Student: The target is a DUF4298 domain-containing protein from an unclassified Streptococcus.

Target sequence: METIEHIKQMEKTLNQGEKSLSQTLDNLEEIQQNLDHYQTLFAYYQSPEWFEHFALDEQGKLPVDLPRGVLSEDGIYNFLATYVSLADKLKEVSDKMSQKLDELRPKD

Starting binder: NSKFKYEGGNLQLALLLYIKGWLFNIVFQDGKVTKIRAKNDDKDQTFKSLEDFADNFDPQGDQEVKDFAVELLKAIEADFDGFLKLKQ

A model of the two together, with the target as the first chain:
């Protein structure tokens, strides 16, 4: 009875962990492949060009069906906020995982 | 040689800075600060000028961050053309 319950709990942990880790690895690969694109986006926001495009939108000179969230006042800024929050979280979790891996070492 | 020309026109641009958990968005209009947004995990503060920022930004114990940002932005306002040349 206790043995079967222990096996069930370990199986649940394994399955949930495999899913969480695999989805995270996929997302991190996508982020890694796009880092240069994010830098270009940040440079665009820091340029006079962004403000010129913002003014075109205010003047109604852009197509009404153009997706233009990138021209919102704070859209790129809020994206950068998420970017730095993720970078900080990755460092924190990586450090904790390294501590847990070190705990697996034999105590000789 | 500058990527951006400032010849007395209506020039706007932003500067993004991330320093010790503070994310800044600083907007310049014709070489003067016209907006500063400063955000960390706890607060989101907005100011209408460098003077407003210097007087009213609450750095929550990170006085070094406030001092650096104020000094940097004063230097940029004092020589905006030089700043534009460095952005290339």
């Amino acid at each position: 009875m206790e043995t079967i319950e222990h096996i069930k709990q370990m199986e649940k942990t394994l399955n949930q962990g495999e899913k969480s880790l695999s989805q995270t690895l996929d997302n991190l690969e996508e982020i890694q492949q796009n880092l240069d694109h994010y830098q270009t986006l940040f440079a665009y926001y820091q340029s006079p060009e962004w403000f010129e495009h913002f003014a075109l939108d205010e003047q109604g000179k852009l197509p009404v069906d153009l997706p233009r969230g990138v021209l919102s006042e704070d859209g790129i800024y809020n994206f950068l906020a998420t970017y730095v929050s993720l970078a900080d979280k990755l460092k924190e979790v990586s450090d904790k995982m390294s501590q847990k891996l070190d705990e697996l070492r034999p105590k000789d | 040689n500058s990527k951006f020309k400032y010849e007395g026109g209506n020039l706007q641009l932003a500067l993004l800075l991330y320093i010790k958990g503070w994310l800044f968005n600083i907007v310049f209009q014709d070489g003067k600060v016209t907006k500063i947004r400063a955000k960390n995990d706890d607060k989101d503060q907005t100011f209408k000028s460098l003077e407003d920022f210097a007087d009213n930004f609450d750095p929550q114990g990170d006085q070094e961050v406030k001092d650096f940002a104020v000094e940097l932005l004063k230097a940029i306002e004092a020589d905006f053309d030089g700043f534009l040349k460095l952005k290339q």

Tutor: All structures and outcomes here are computed by a predictive model, not measured.

Student: Does changing the binder's L to Y at position 13 and L to R at position 15 weaken binding?

Tutor: Yes, it is predicted to. L13, on the first strand, rests against target P48, while L15 only grazes target Q46. The variant has no reliable pose, so the cause is unclear.

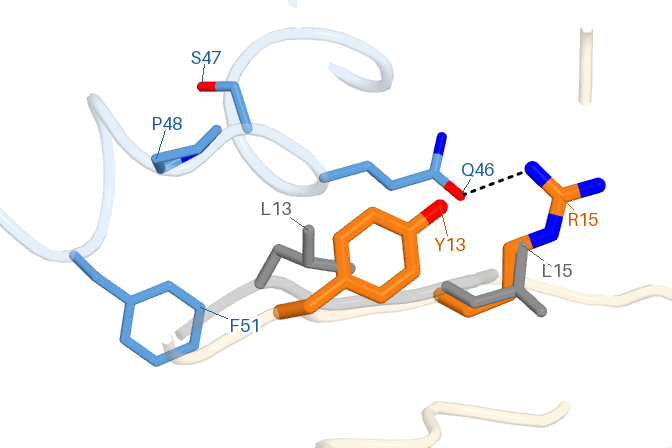
Substitutions at 13 and 15 near target Q46 and P48, with old side chains gray, new ones orange and target residues blue. These views use one predicted model apiece and draw its polar contacts as dashes; a bond that most other predictions lack is treated as absent in the text.

Student: With A to E at position 14 and K to R at position 87, would the binder hold more firmly?

Tutor: No, far less firmly in the model, and the starting design remains the baseline. A14 touches target F51; helical K87 only brushes target Q46. A carboxylate may be unwelcome beside that aromatic ring, but no dependable pose confirms this.

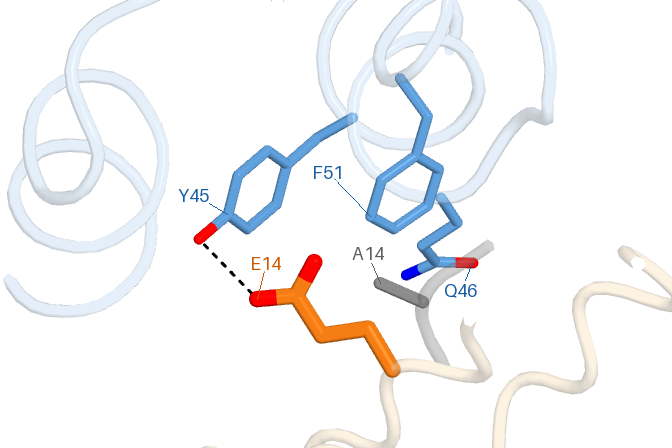
A to E at position 14, with target Y45, Q46 and F51.

Student: Do A to L at position 14 and K to W at position 39 reduce affinity?

Tutor: Yes, predicted affinity falls sharply. A14 meets target F51, and third-strand K39 lies against target Y77. Either larger replacement might crowd its neighbor, though the variant's placement is uncertain.

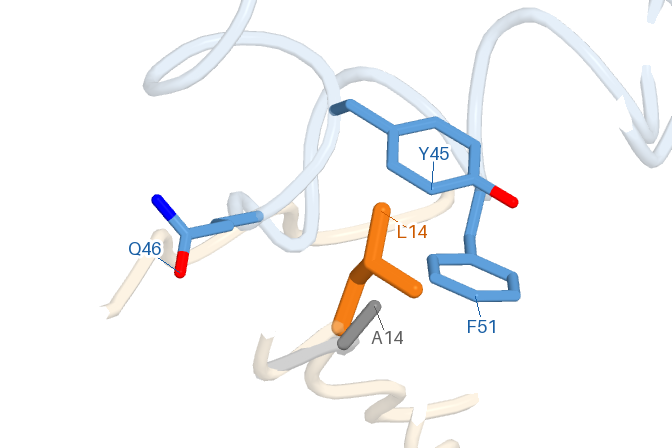
A to L at position 14, overlaid on the baseline pose near target F51.

Student: Do Q to M at position 12 and F to L at position 24 weaken binding?

Tutor: No, predicted binding looks unaffected. M12 touches target F51 as Q12 does, and second-strand position 24 still just skims target Y77. Binder L13 and A14 add contacts with target S47 and Y45, without evident benefit.

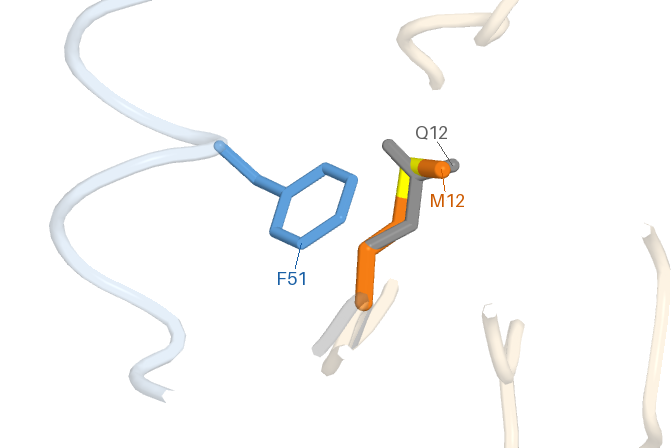
Q to M at position 12, beside target F51.

Student: Would Q to I at position 12 and A to Y at position 14 give a firmer hold?

Tutor: No, the modelled hold is about the same. I12 keeps target F51, while Y14 leaves it for Y45, W50 and E73, so a large residue can fit here. Elsewhere, binder Y6 and L11 reach F51, but V27 loses it, and Y18 loses its hydrogen bond to target D88. Gains and losses may cancel.

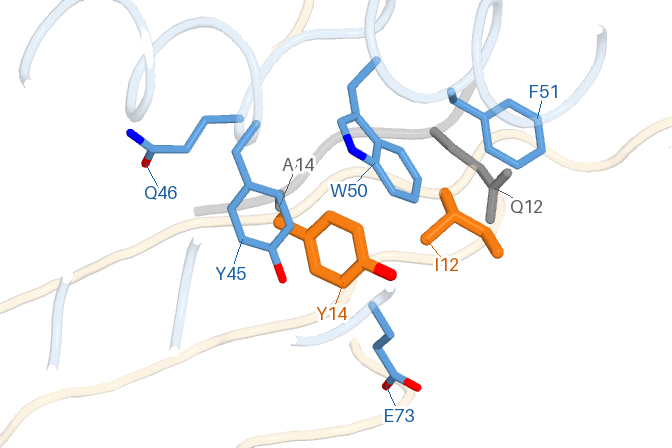
Substitutions at 12 and 14, with target Y45, W50, F51 and E73.

Student: Do L to H at position 13 and R to I at position 37 reduce affinity?

Tutor: Yes, computed affinity drops. L13 covers target P48, and third-strand R37 forms a salt bridge with target D74 while leaning on Y77. Isoleucine cannot form that bridge, a plausible cost, although no convincing pose emerges.

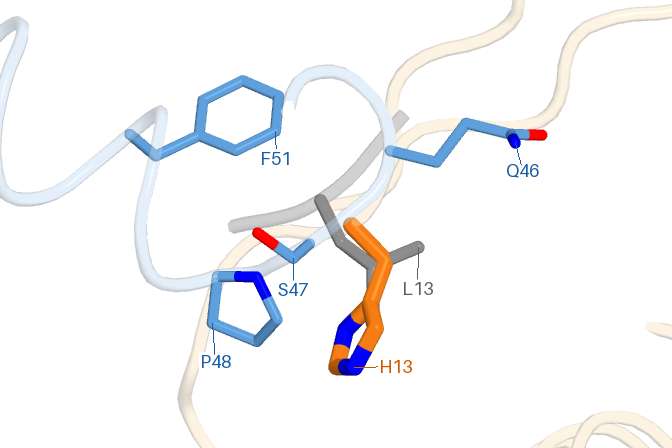
L to H at position 13, near target P48.

Student: Do A to N at position 14 and R to Y at position 37 weaken binding?

Tutor: Yes, greatly, by prediction. The pair puts a polar amide where A14 meets target F51 and removes the charge facing target D74. Either could matter; the model cannot place the variant reliably.

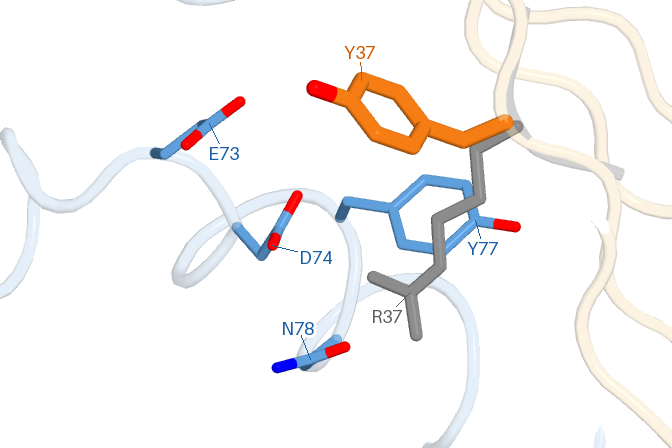
R to Y at position 37, overlaid on the baseline pose near target D74 and Y77.

Student: Would Y to L at position 18 and R to I at position 37 tighten the hold?

Tutor: No, the predicted hold is much looser, with no trustworthy pose. First-strand Y18 touches target V84 and hydrogen-bonds to D88. These replacements can supply neither that bond nor the bridge to target D74, so losing both polar anchors may be responsible.

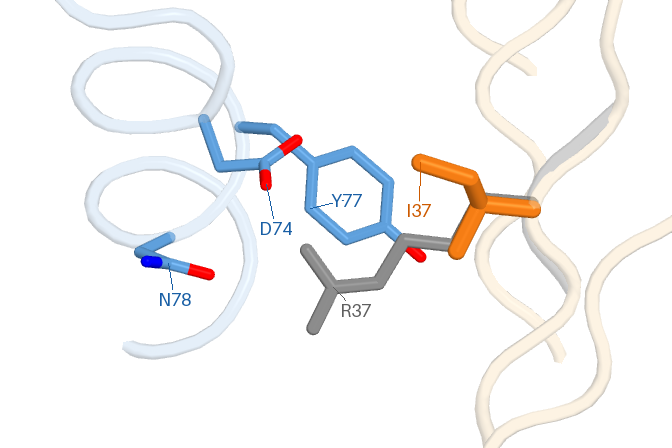
R to I at position 37, overlaid on the baseline pose near target D74 and Y77.

Student: Do L to S at position 15 and L to V at position 16 reduce affinity?

Tutor: Yes, in the model they do. L15 is peripheral, but L16 nestles among target Y45, Q46 and L80, and its backbone hydrogen-bonds to Q46. Shorter valine may underfill that space, though the new pose is unresolved.

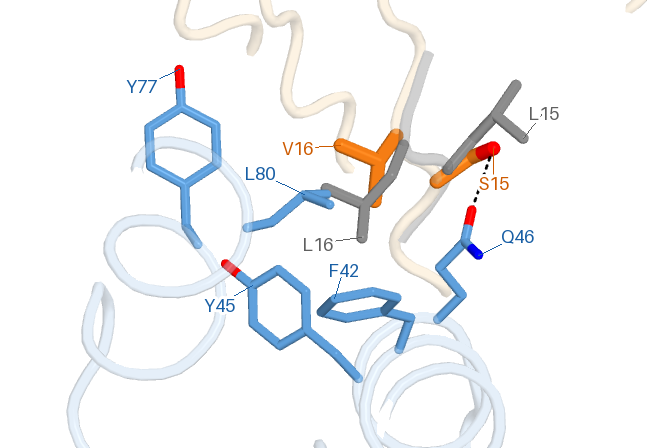
Substitutions at 15 and 16, with target Y45, Q46 and L80.

Student: Do N to R at position 25 and R to K at position 37 weaken binding?

Tutor: No, predicted binding strengthens greatly, and this becomes the baseline. Second-strand R25, like N25, hydrogen-bonds to target Y45 and touches Y45 and Y77. K37 keeps Y77 but lacks the D74 bridge in this pose. Binder A14 gains a backbone-to-backbone hydrogen bond with target Q46, while Y18 and K39 gain contact with target D88 and A81. The whole sheet may be sitting more snugly.

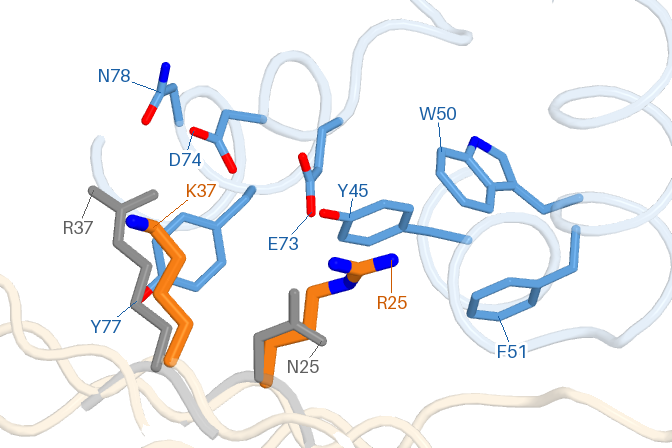
Substitutions at 25 and 37, with target Y45, D74 and Y77.

Student: With R back to N at position 25 and K to N at position 35, is the hold firmer?

Tutor: No, it is predicted to be far weaker. N25 keeps the hydrogen bond to target Y45 but stops packing against it. Third-strand N35 loses the salt bridge to target E73, although binder K37 picks one up, and Y18 lies less closely against target D88. Long, positive side chains seem to suit this aromatic and acidic patch, but the two effects cannot be separated.

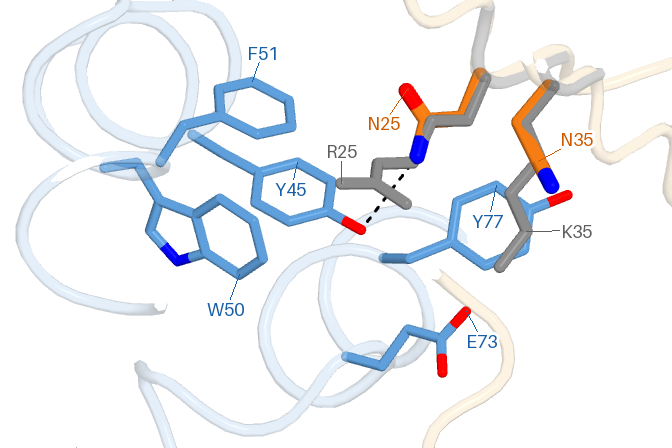
Substitutions at 25 and 35, with target Y45, E73 and Y77.

Student: Do Q to N at position 12 and L to S at position 15 reduce affinity?

Tutor: No, predicted affinity holds steady. N12 still meets target F51 and S15 still grazes Q46, although binder Y18 loses its packing against target D88. Tolerance of serine here points to V16 as the earlier problem, though the baseline differs.

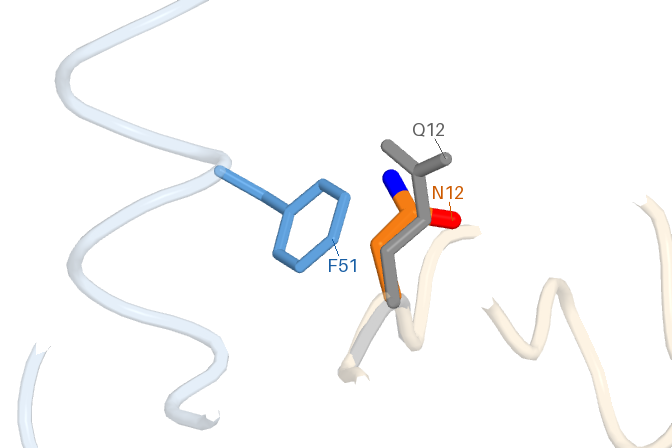
Q to N at position 12, beside target F51.

Student: Do Q to M at position 12 and L to Y at position 13 weaken binding?

Tutor: No, computed binding is about unchanged. M12 retains target F51, and Y13 retains P48, a reasonable partner for an aromatic ring. Binder A14 gains contact with target Q46 while K39 loses A81. The first variant's loss may therefore reflect R15 or the earlier baseline.

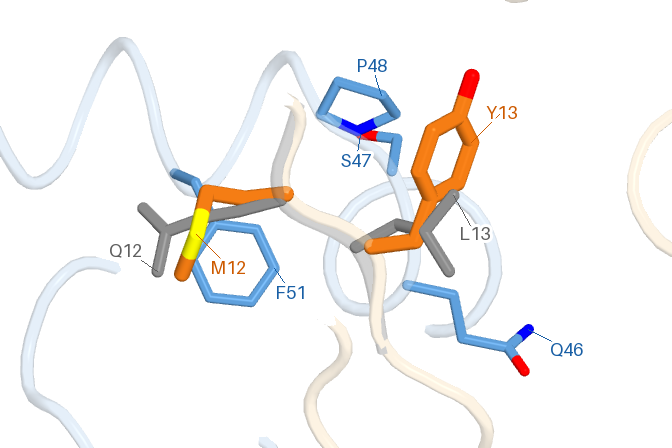
Substitutions at 12 and 13, with target P48 and F51.

Student: Would L to K at position 16 and L to R at position 23 give a firmer hold?

Tutor: No, a far weaker one is predicted, without a credible pose. Both leucines touch target L80, and second-strand L23 also covers Y77 and A81, with a backbone hydrogen bond to Y77. Burying charges on this hydrophobic surface is probably costly.

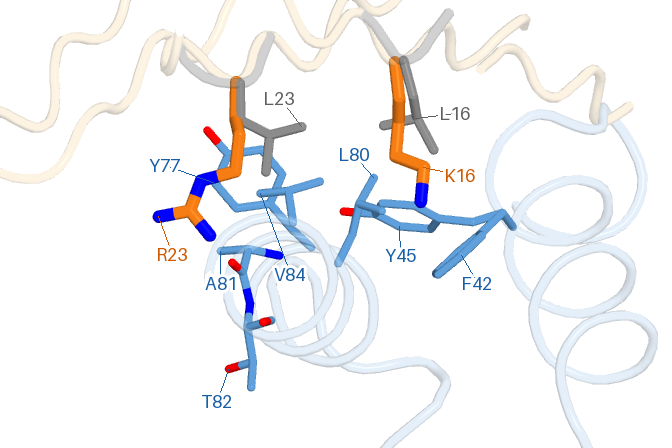
Substitutions at 16 and 23, overlaid on the baseline pose near target Y45, Y77, L80 and A81.

Student: Do A to L at position 69 and K to M at position 87 reduce affinity?

Tutor: No, they raise predicted affinity, giving a new baseline. Both sit in binder helices. Position 69 makes no lasting target contact before or after, and M87 gives up the hydrogen bond that K87 has by now formed with target Q46. The contacts do not explain the gain.

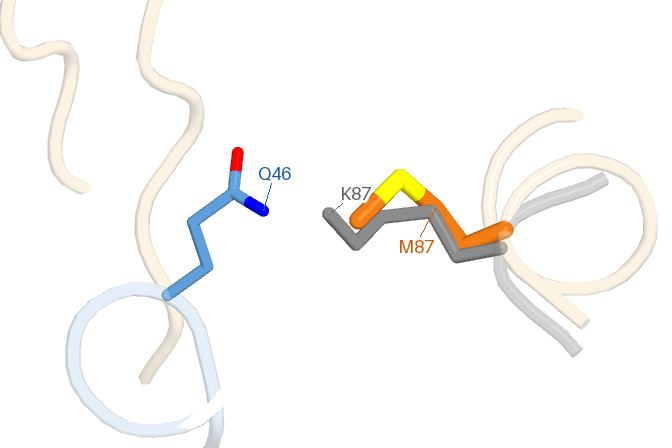
K to M at position 87, near target Q46.

Student: Do Q to F at position 12 and Y to F at position 18 weaken binding?

Tutor: Yes, they are predicted to. F12 still touches target F51. F18 keeps target V84 but loses both packing and hydrogen bonding with D88. Since position 12 accepts several other residues, the missing hydroxyl is the likelier cause, though it is not isolated.

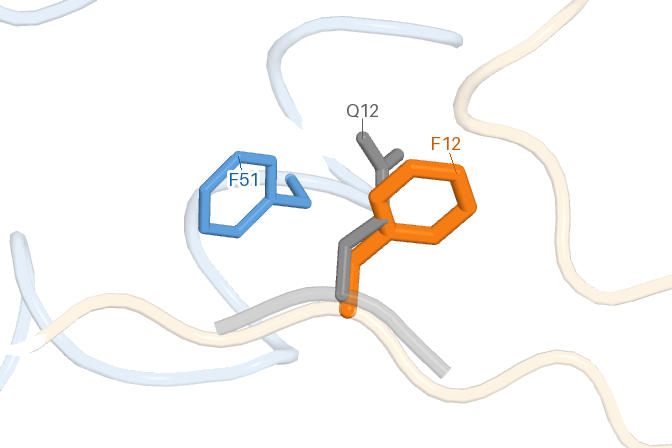
Q to F at position 12, beside target F51.

Student: Which design is best overall?

Tutor: The one carrying N to R at position 25, R to K at position 37, A to L at position 69 and K to M at position 87. Its predicted binding is far better than the start's, with a confidently modelled interface in which K37 does bridge to target D74.

Final binder: NSKFKYEGGNLQLALLLYIKGWLFRIVFQDGKVTKIKAKNDDKDQTFKSLEDFADNFDPQGDQEVKDFLVELLKAIEADFDGFLKLMQ

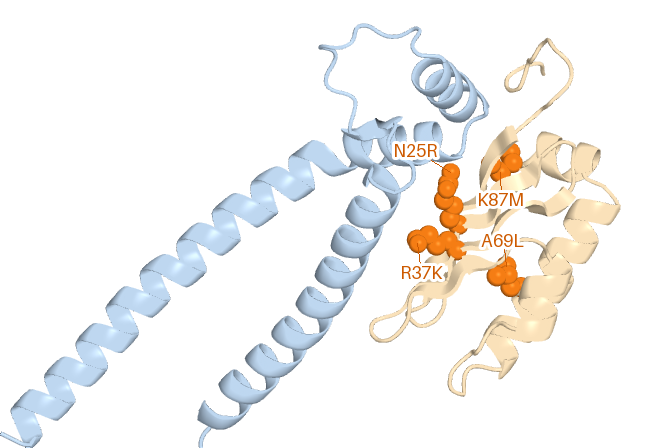
The final complex, target pale blue and binder pale orange, with changed side chains as orange spheres.

Student: What does this target want from a binder?

Tutor: The predictions favor a sheet laid across its helices. Binder L16 and L23 provide hydrophobic cover around target L80, and the backbone at 14 and 16 hydrogen-bonds to target Q46. Binder R25 spans target Y45 and Y77, positive residues at 35 and 37 face target E73 and D74, and Y18 offers a ring to target V84 and a hydroxyl to D88. Position 12, beside target F51, is permissive, and 13 can take L or Y against target P48.

The predictions argue against charges at 16 and 23, shortening L16, neutralizing 35 or 37, losing the hydroxyl at 18, and E, L or N at 14. Each of these comes from paired substitutions, so its individual role remains an inference.